# Substitutions in a minibinder against a bacterial SWIM zinc finger family protein

The target was a bacterial SWIM zinc finger family protein.

Target sequence: MEVWQKKYLVSPYLLSLNEAQVIQLDQEGADGQGWEFYSNGHIMKAAVFRNQISGKVADGSHFHFVRIRAEEQEIMASCTCNQEGYLCKHIVALLYSWIYDREEFLNVETSLQKLQELPKKELIAIIGRMIQYDPQNIDYFDNSFNDAFDDAINGF

Starting minibinder: GRFVRIRLNNFDDEDEAERRAEIVKAAVKTHVERMVRKLKRSGSARLRKHIEKFIAFLRREAAELDESQADLAEVFREKAEQLEEALR

This is the structural model for those sequences.
């Protein structure tokens, strides 16, 4: 793969995140608990897609889904733990995983490129399974959704 | 969707840069203390790898900081040395 193509597989806004930024967020927003969760191996299903990372964070008997989008001067993050408007330890744990274990993230862009090699009927079957799991995904069959999807490929 | 928005980089303001440097210094000191404590408890190969990555980060950043942030650079170098000693 050419260097140019590798440059655009992962956003420089994610690549520029560093340990000091994450440590500061942990101290200010999670009292160091993000590092505890990360260092104890609670992160699963980590994935990167251009400027976004996502993962599952185990917390006792619960799983929390974390999504983080990096922009030029900010990050936008959500977690299903019901911490509205607050940075939580689960978000920080995923940030640590990105900082230290970046190579373990599944690259979604690469995975999508491999889909081009599948027969059409297998692609339709994959889409069918996605709709079976979450019926709201049928909304992507609308042409207006197709345009929004192309524009929002770097977002939620 | 419900999300939190976190500003990572503020525009340069001498008072803000100084305040951020103090926050970063305190956070790094606390984090190193946590790493050393965990290393003494269980010293796993995974933890040692993370500490080595963090040492490399601290030393690289200390070399890149300019004279206006010399105090921050010194803290980074001091903490890198502390971690190197703890790994021995």
């Amino acid at each position: 793969m050419e260097v140019w193509q590798k440059k655009y597989l992962v956003s420089p806004y994610l690549l520029s995140l560093n340990e000091a930024q994450v440590i500061q967020l942990d101290q200010e927003g999670a009292d160091g608990q993000g590092w505890e969760f990360y260092s104890n191996g609670h992160i699963m299903k980590a994935a990167v897609f251009r400027n976004q990372i996502s993962g599952k964070v185990a917390d006792g008997s619960h799983f929390h889904f974390v999504r983080i989008r990096a922009e030029e001067q900010e990050i936008m993050a959500s977690c299903t733990c019901n911490q509205e408007g607050y940075l939580c330890k689960h978000i920080v744990a995923l940030l640590y995983s990105w900082i230290y274990d970046r190579e373990e993230f599944l690259n979604v862009e690469t995975s999508l490129q491999k889909l081009q090699e599948l027969p059409k009927k297998e692609l339709i079957a994959i889409i069918g399974r996605m709709i079976q799991y979450d019926p709201q995904n049928i909304d992507y069959f609308d042409n207006s959704f197709n345009d929004a999807f192309d524009d929002a490929i770097n977002g939620f | 969707g419900r999300f939190v928005r976190i500003r990572l980089n503020n525009f340069d303001d001498e008072d803000e840069a100084e305040r951020r440097a103090e926050i970063v210094k305190a956070a790094v000191k606390t984090h190193v203390e946590r790493m050393v404590r965990k290393l003494k408890r269980s010293g796993s190969a995974r933890l040692r790898k993370h500490i080595e990555k963090f040492i490399a980060f601290l030393r690289r950043e200390a070399a890149e900081l300019d004279e206006s942030q010399a105090d921050l650079a010194e803290v980074f170098r001091e903490k890198a040395e502390q971690l190197e000693e703890a790994l021995r």

All structures and binding outcomes here were computed, not measured.

## Round 1: p.His50Met

His50, in the binder's second helix, hydrogen-bonded to target Tyr38 and lay against Tyr38 and Tyr100. Next to the starting design, p.His50Met was predicted to bind better, and it became the parent sequence. Methionine gave up the hydrogen bond but kept both tyrosines and reached target Trp35. Its flexible, nonpolar side chain probably suited this aromatic cluster.

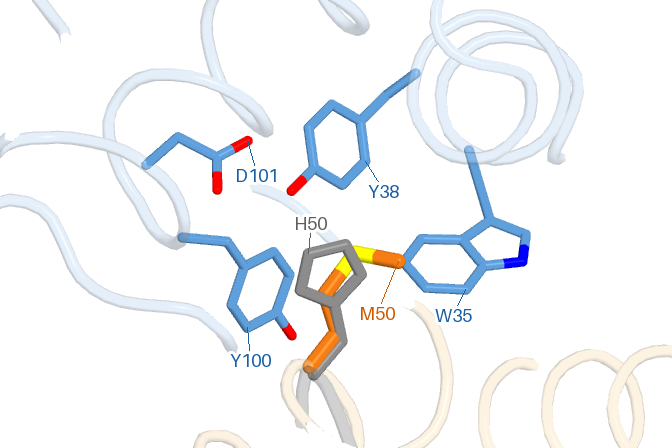
The p.His50Met site, with the old side chain gray, the new one orange, and target Trp35, Tyr38, Tyr100 and Asp101 blue. In every panel, a dashed line is a polar contact in that particular model; some don't hold up in repeat predictions, and the text doesn't count them.

## Round 2: p.His31Trp

His31, in the binder's first helix, touched target Ile23, Trp35 and Tyr96. In a word, the prediction for p.His31Trp was worse, so the parent stayed. Tryptophan kept those neighbors and added target Tyr100, but contacts with target Leu17 and Gln24 disappeared elsewhere. The larger ring may have nudged the binder out of place.

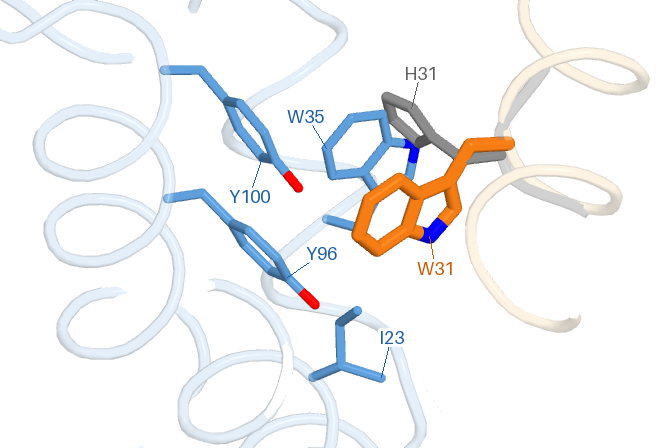
The p.His31Trp site with target Ile23, Trp35, Tyr96 and Tyr100.

## Round 3: p.Phe11Tyr

Phe11, in a binder loop, had no lasting contact with the target. The p.Phe11Tyr variant was a keeper, with better predicted binding, and became the parent. Tyrosine rested on target Ala20 and hydrogen-bonded to Asn18, so the added hydroxyl plausibly anchored the ring.

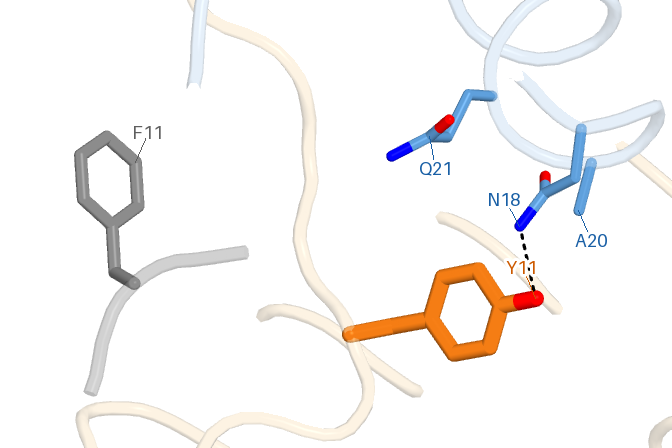
The p.Phe11Tyr site with target Asn18, Ala20 and Gln21.

## Round 4: p.Leu47Arg

Leu47, in the binder's second helix, leaned on target Trp35. Compared with the parent sequence, p.Leu47Arg was predicted to bind far worse and was discarded. Arginine formed a salt bridge with target Glu36 but left Trp35, and binder Asn9 lost its hydrogen bonds. An exposed charge pair was probably poor compensation for nonpolar packing.

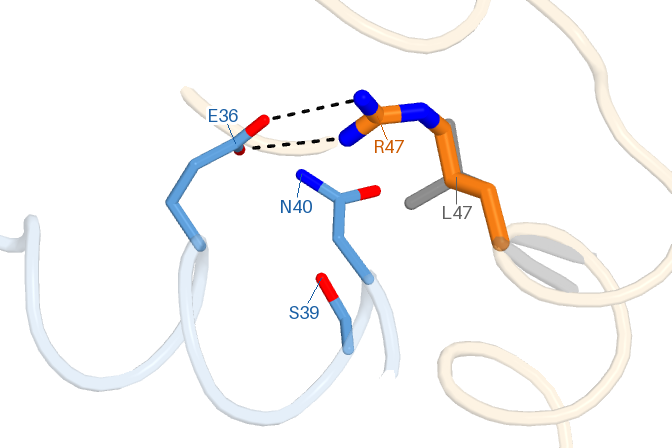
The p.Leu47Arg site with target Glu36, Ser39 and Asn40.

## Round 5: p.Tyr11Gln

The binder's Tyr11 engaged target Asn18 and Ala20. The predicted effect of p.Tyr11Gln came down to one word, worse, and tyrosine stayed. Glutamine lost both contacts and only grazed target Gln73. With phenylalanine also inferior, this position seemed to need the ring and the polar tip together.

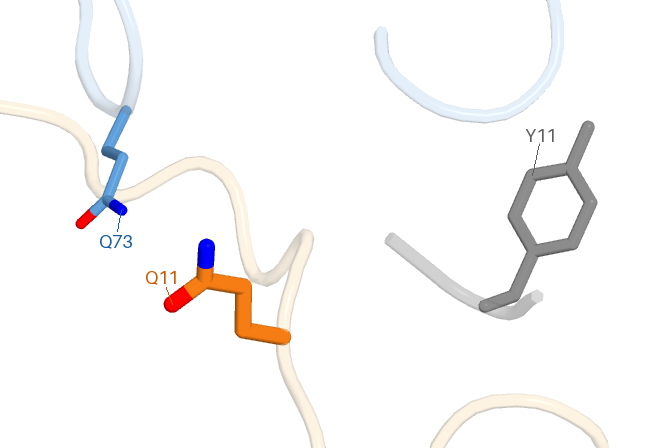
The p.Tyr11Gln site with target Gln73.

## Round 6: p.Arg2Met and p.Ala27Arg

Binder loop residue Arg2 lay against target Glu84, while Ala27, in the first helix, met target Ile23 and Gln24. This variant was one to drop, with far worse predicted binding. No reliable bound arrangement emerged. Arginine may have crowded the space alanine occupied, or the charge near Glu84 may have been missed; the two effects could not be separated.

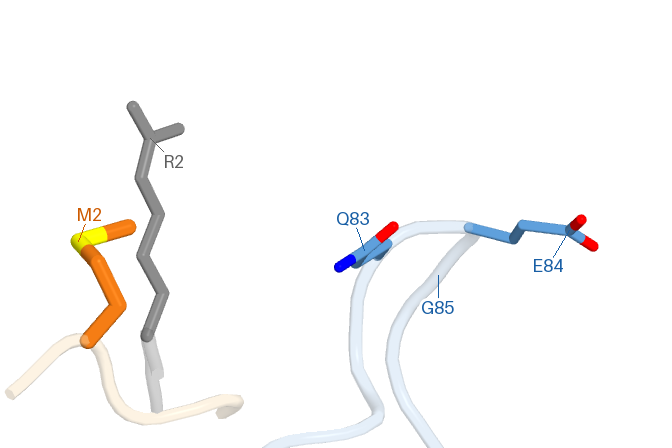
The p.Arg2Met site with target Gln83, Glu84 and Gly85.

## Round 7: p.Phe3Pro and p.Met35Ala

Binder loop residue Phe3 covered target Met76, Ala77 and Ser78, and the first helix's Met35 touched target Trp35. Beside the parent, this variant was expected to bind far worse and was rejected. Proline contacted target Phe156 instead of the strand, and alanine made no stable contact. Either proline's constrained backbone or the lost packing on Trp35 could have been responsible.

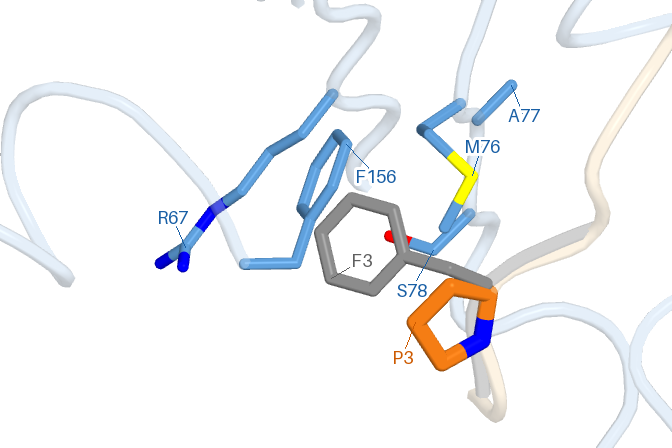
The p.Phe3Pro site with target Arg67, Met76, Ala77, Ser78 and Phe156.

## Round 8: p.Arg46Gln

Arg46, in the binder's second helix, paired with target Asp101 and hydrogen-bonded to the backbone of Tyr38 and Ser39. Summed up in a word, p.Arg46Gln was predicted to be worse, and arginine stayed. Glutamine held none of these contacts, probably because it is shorter and uncharged.

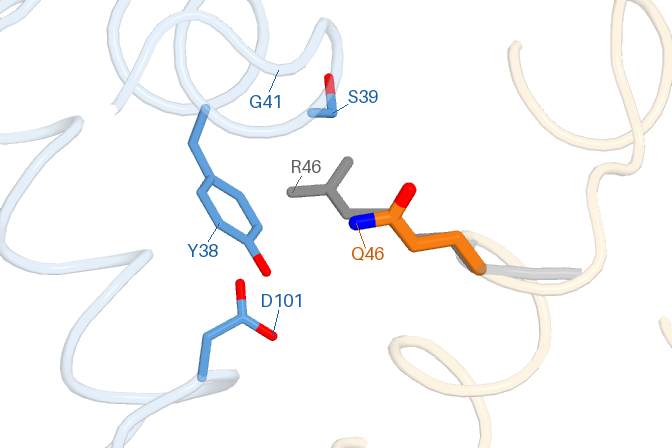
The p.Arg46Gln site with target Tyr38, Ser39, Gly41 and Asp101.

## Round 9: p.Val4Ile and p.Phe76Lys

Val4, on the binder's strand, shared a backbone hydrogen bond with target Ala77 and touched Ala77, Gly85 and Tyr86. Phe76, in the binder's third helix, only brushed target Ala20. This pair was a keeper, predicted to bind better, and became the parent.

Isoleucine preserved the backbone bond and traded target Tyr86 for Leu87, while lysine formed a salt bridge with target Glu19. Extra nonpolar bulk and charge pairing could each have helped, but neither was tested alone, and the binder also shifted on the target.

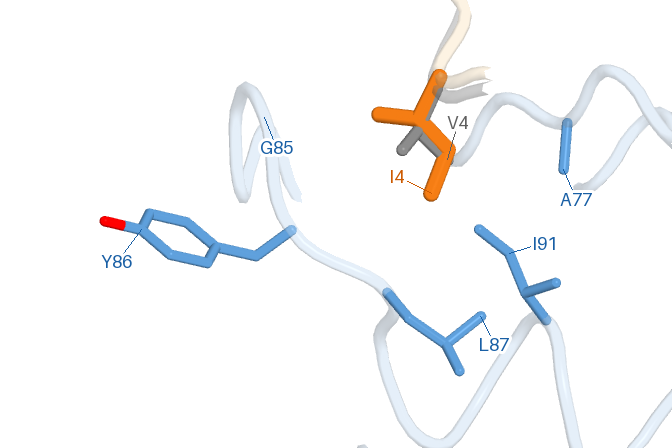
The p.Val4Ile site with target Ala77, Gly85, Tyr86, Leu87 and Ile91.

## Round 10: p.Arg5Lys

Arg5, on the binder's strand, formed a salt bridge with target Glu74. Next to the parent, p.Arg5Lys was predicted to bind about equally well and was not adopted. Lysine kept the bridge and lay against target Glu74 and Met76, suggesting that either positive side chain served.

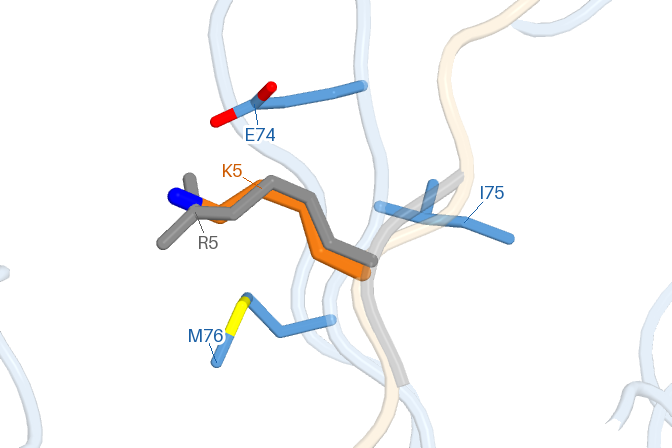
The p.Arg5Lys site with target Glu74, Ile75 and Met76.

## Round 11: p.His31Leu

The binder's His31 now sat against target Trp35 and Tyr96. The short verdict on p.His31Leu was far worse predicted binding, so histidine stayed. Leucine retained only Trp35, and hydrogen bonds from binder Asn10 and Arg19 vanished. Since tryptophan had also fared worse, the site seemed to prefer a small, flat, polar ring.

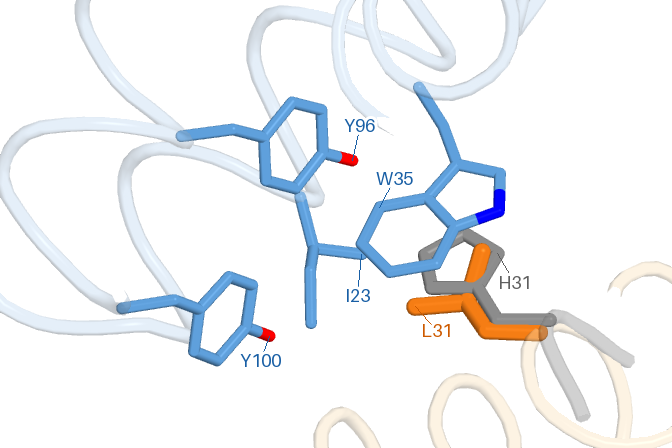
The p.His31Leu site with target Ile23, Trp35, Tyr96 and Tyr100.

## Round 12: p.Phe57Trp

Phe57, in the binder's second helix, contacted target Glu19, Ile99 and Tyr100. The p.Phe57Trp variant brought no clear predicted gain or loss, and the parent stood. Tryptophan exchanged packing on Ile99 for a hydrogen bond to its backbone, apparently an even trade.

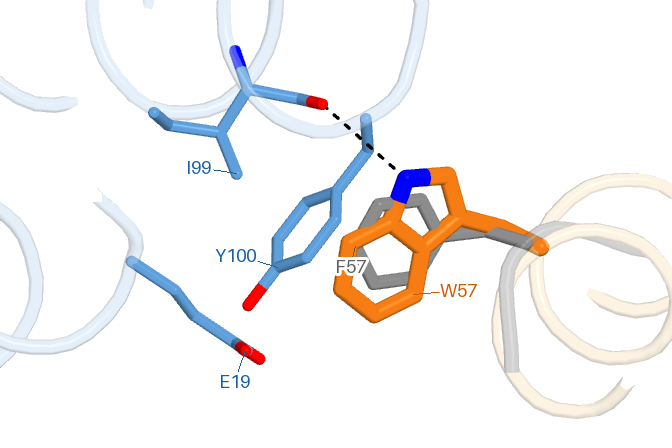
The p.Phe57Trp site with target Glu19, Ile99 and Tyr100.

## Round 13: p.Arg20Pro

Arg20, in the binder's first helix, rested on target Asn18 and Ala20. Relative to the parent, p.Arg20Pro was expected to bind about as well and was not kept. Proline scarcely reached Ala20, but binder Ile6 and Leu8 gained nonpolar contacts, perhaps offsetting the loss.

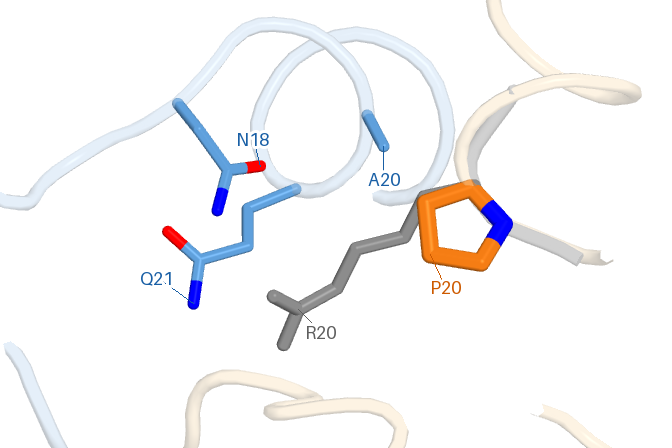
The p.Arg20Pro site with target Asn18, Ala20 and Gln21.

## Round 14: p.Arg7Tyr

Arg7, on the binder's strand, only skimmed target Gln73 and Glu74. In a word, p.Arg7Tyr was predicted to be neutral, leaving the parent unchanged. Tyrosine settled against Glu74, a contact probably too peripheral to matter.

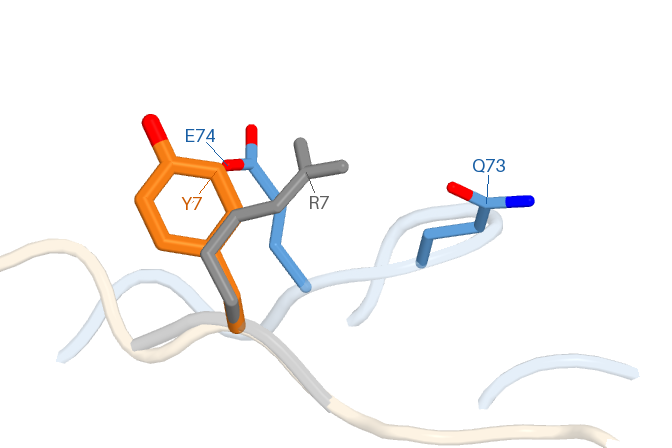
The p.Arg7Tyr site with target Gln73 and Glu74.

## Round 15: p.Arg20Tyr

The binder's Arg20 still lay against target Asn18 and Ala20. The p.Arg20Tyr variant was roughly level in predicted binding and was set aside. Tyrosine touched the same two residues. Three very different side chains had now performed alike, suggesting a permissive position.

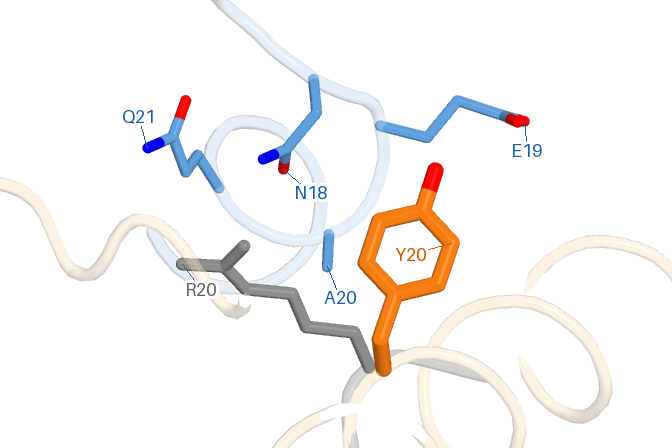
The p.Arg20Tyr site with target Asn18, Glu19, Ala20 and Gln21.

## Round 16: p.Phe3Ile

The binder's Phe3 touched target Arg67, Met76, Ala77 and Ser78. Next to the parent, p.Phe3Ile was predicted to bind about equally well and was not adopted. Isoleucine moved to target Phe156, as proline had. Losing phenylalanine's contacts therefore seemed an unlikely sole cause of the round 7 result, although the parent had since changed.

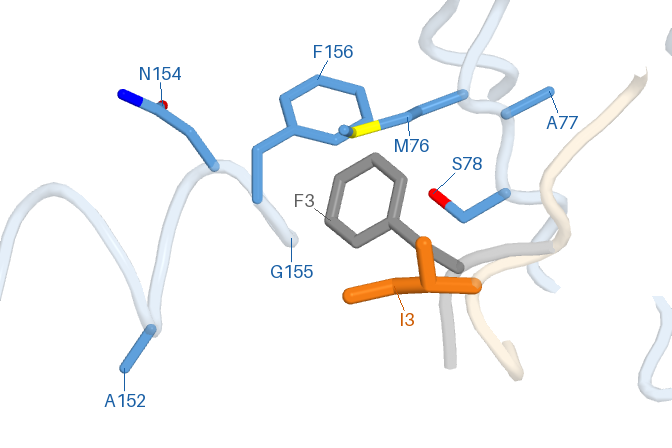
The p.Phe3Ile site with target Met76, Ala77, Ser78 and Phe156.

## The final design and what the target wants

The best design came from round 9 and carried p.Val4Ile, p.Phe11Tyr, p.His50Met and p.Phe76Lys. It was predicted to bind far better than the starting design, with a confidently modelled interface.

Final minibinder: GRFIRIRLNNYDDEDEAERRAEIVKAAVKTHVERMVRKLKRSGSARLRKMIEKFIAFLRREAAELDESQADLAEVKREKAEQLEEALR

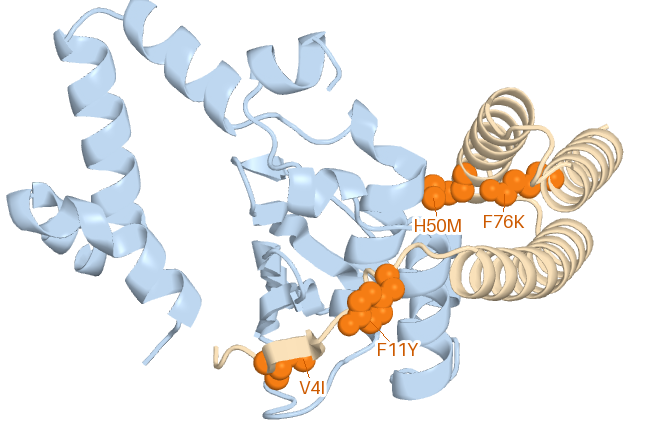
The final complex, with the target pale blue, the binder pale orange, and side chains that differ from the start as orange spheres.

The predictions favored two anchors. One was a binder strand whose residues 4, 6 and 8 paired with the backbone of target Ala77, Ile75 and Gln73, with branched nonpolar side chains at these positions. The other was helical packing around target Trp35, Tyr38, Tyr96 and Tyr100, using histidine at binder position 31, methionine at 35 and 50, and aromatic rings at 54 and 57.

Around these, the best design placed positive binder residues near target acids: 5 by Glu74, 34 and 38 by Glu36, 53 by Asp101 and Glu104, and 76 by Glu19. Binder Tyr11, Arg46 and Leu47 were also favored when tested, although their earlier contacts did not persist in the final model. Binder positions 7 and 20 looked tolerant, and position 3 accepted isoleucine.

The predictions argued against tryptophan or leucine at binder position 31, arginine at 47, and glutamine at 11 or 46. Arginine at 27 with methionine at 2, and proline at 3 with alanine at 35, were disfavored as pairs.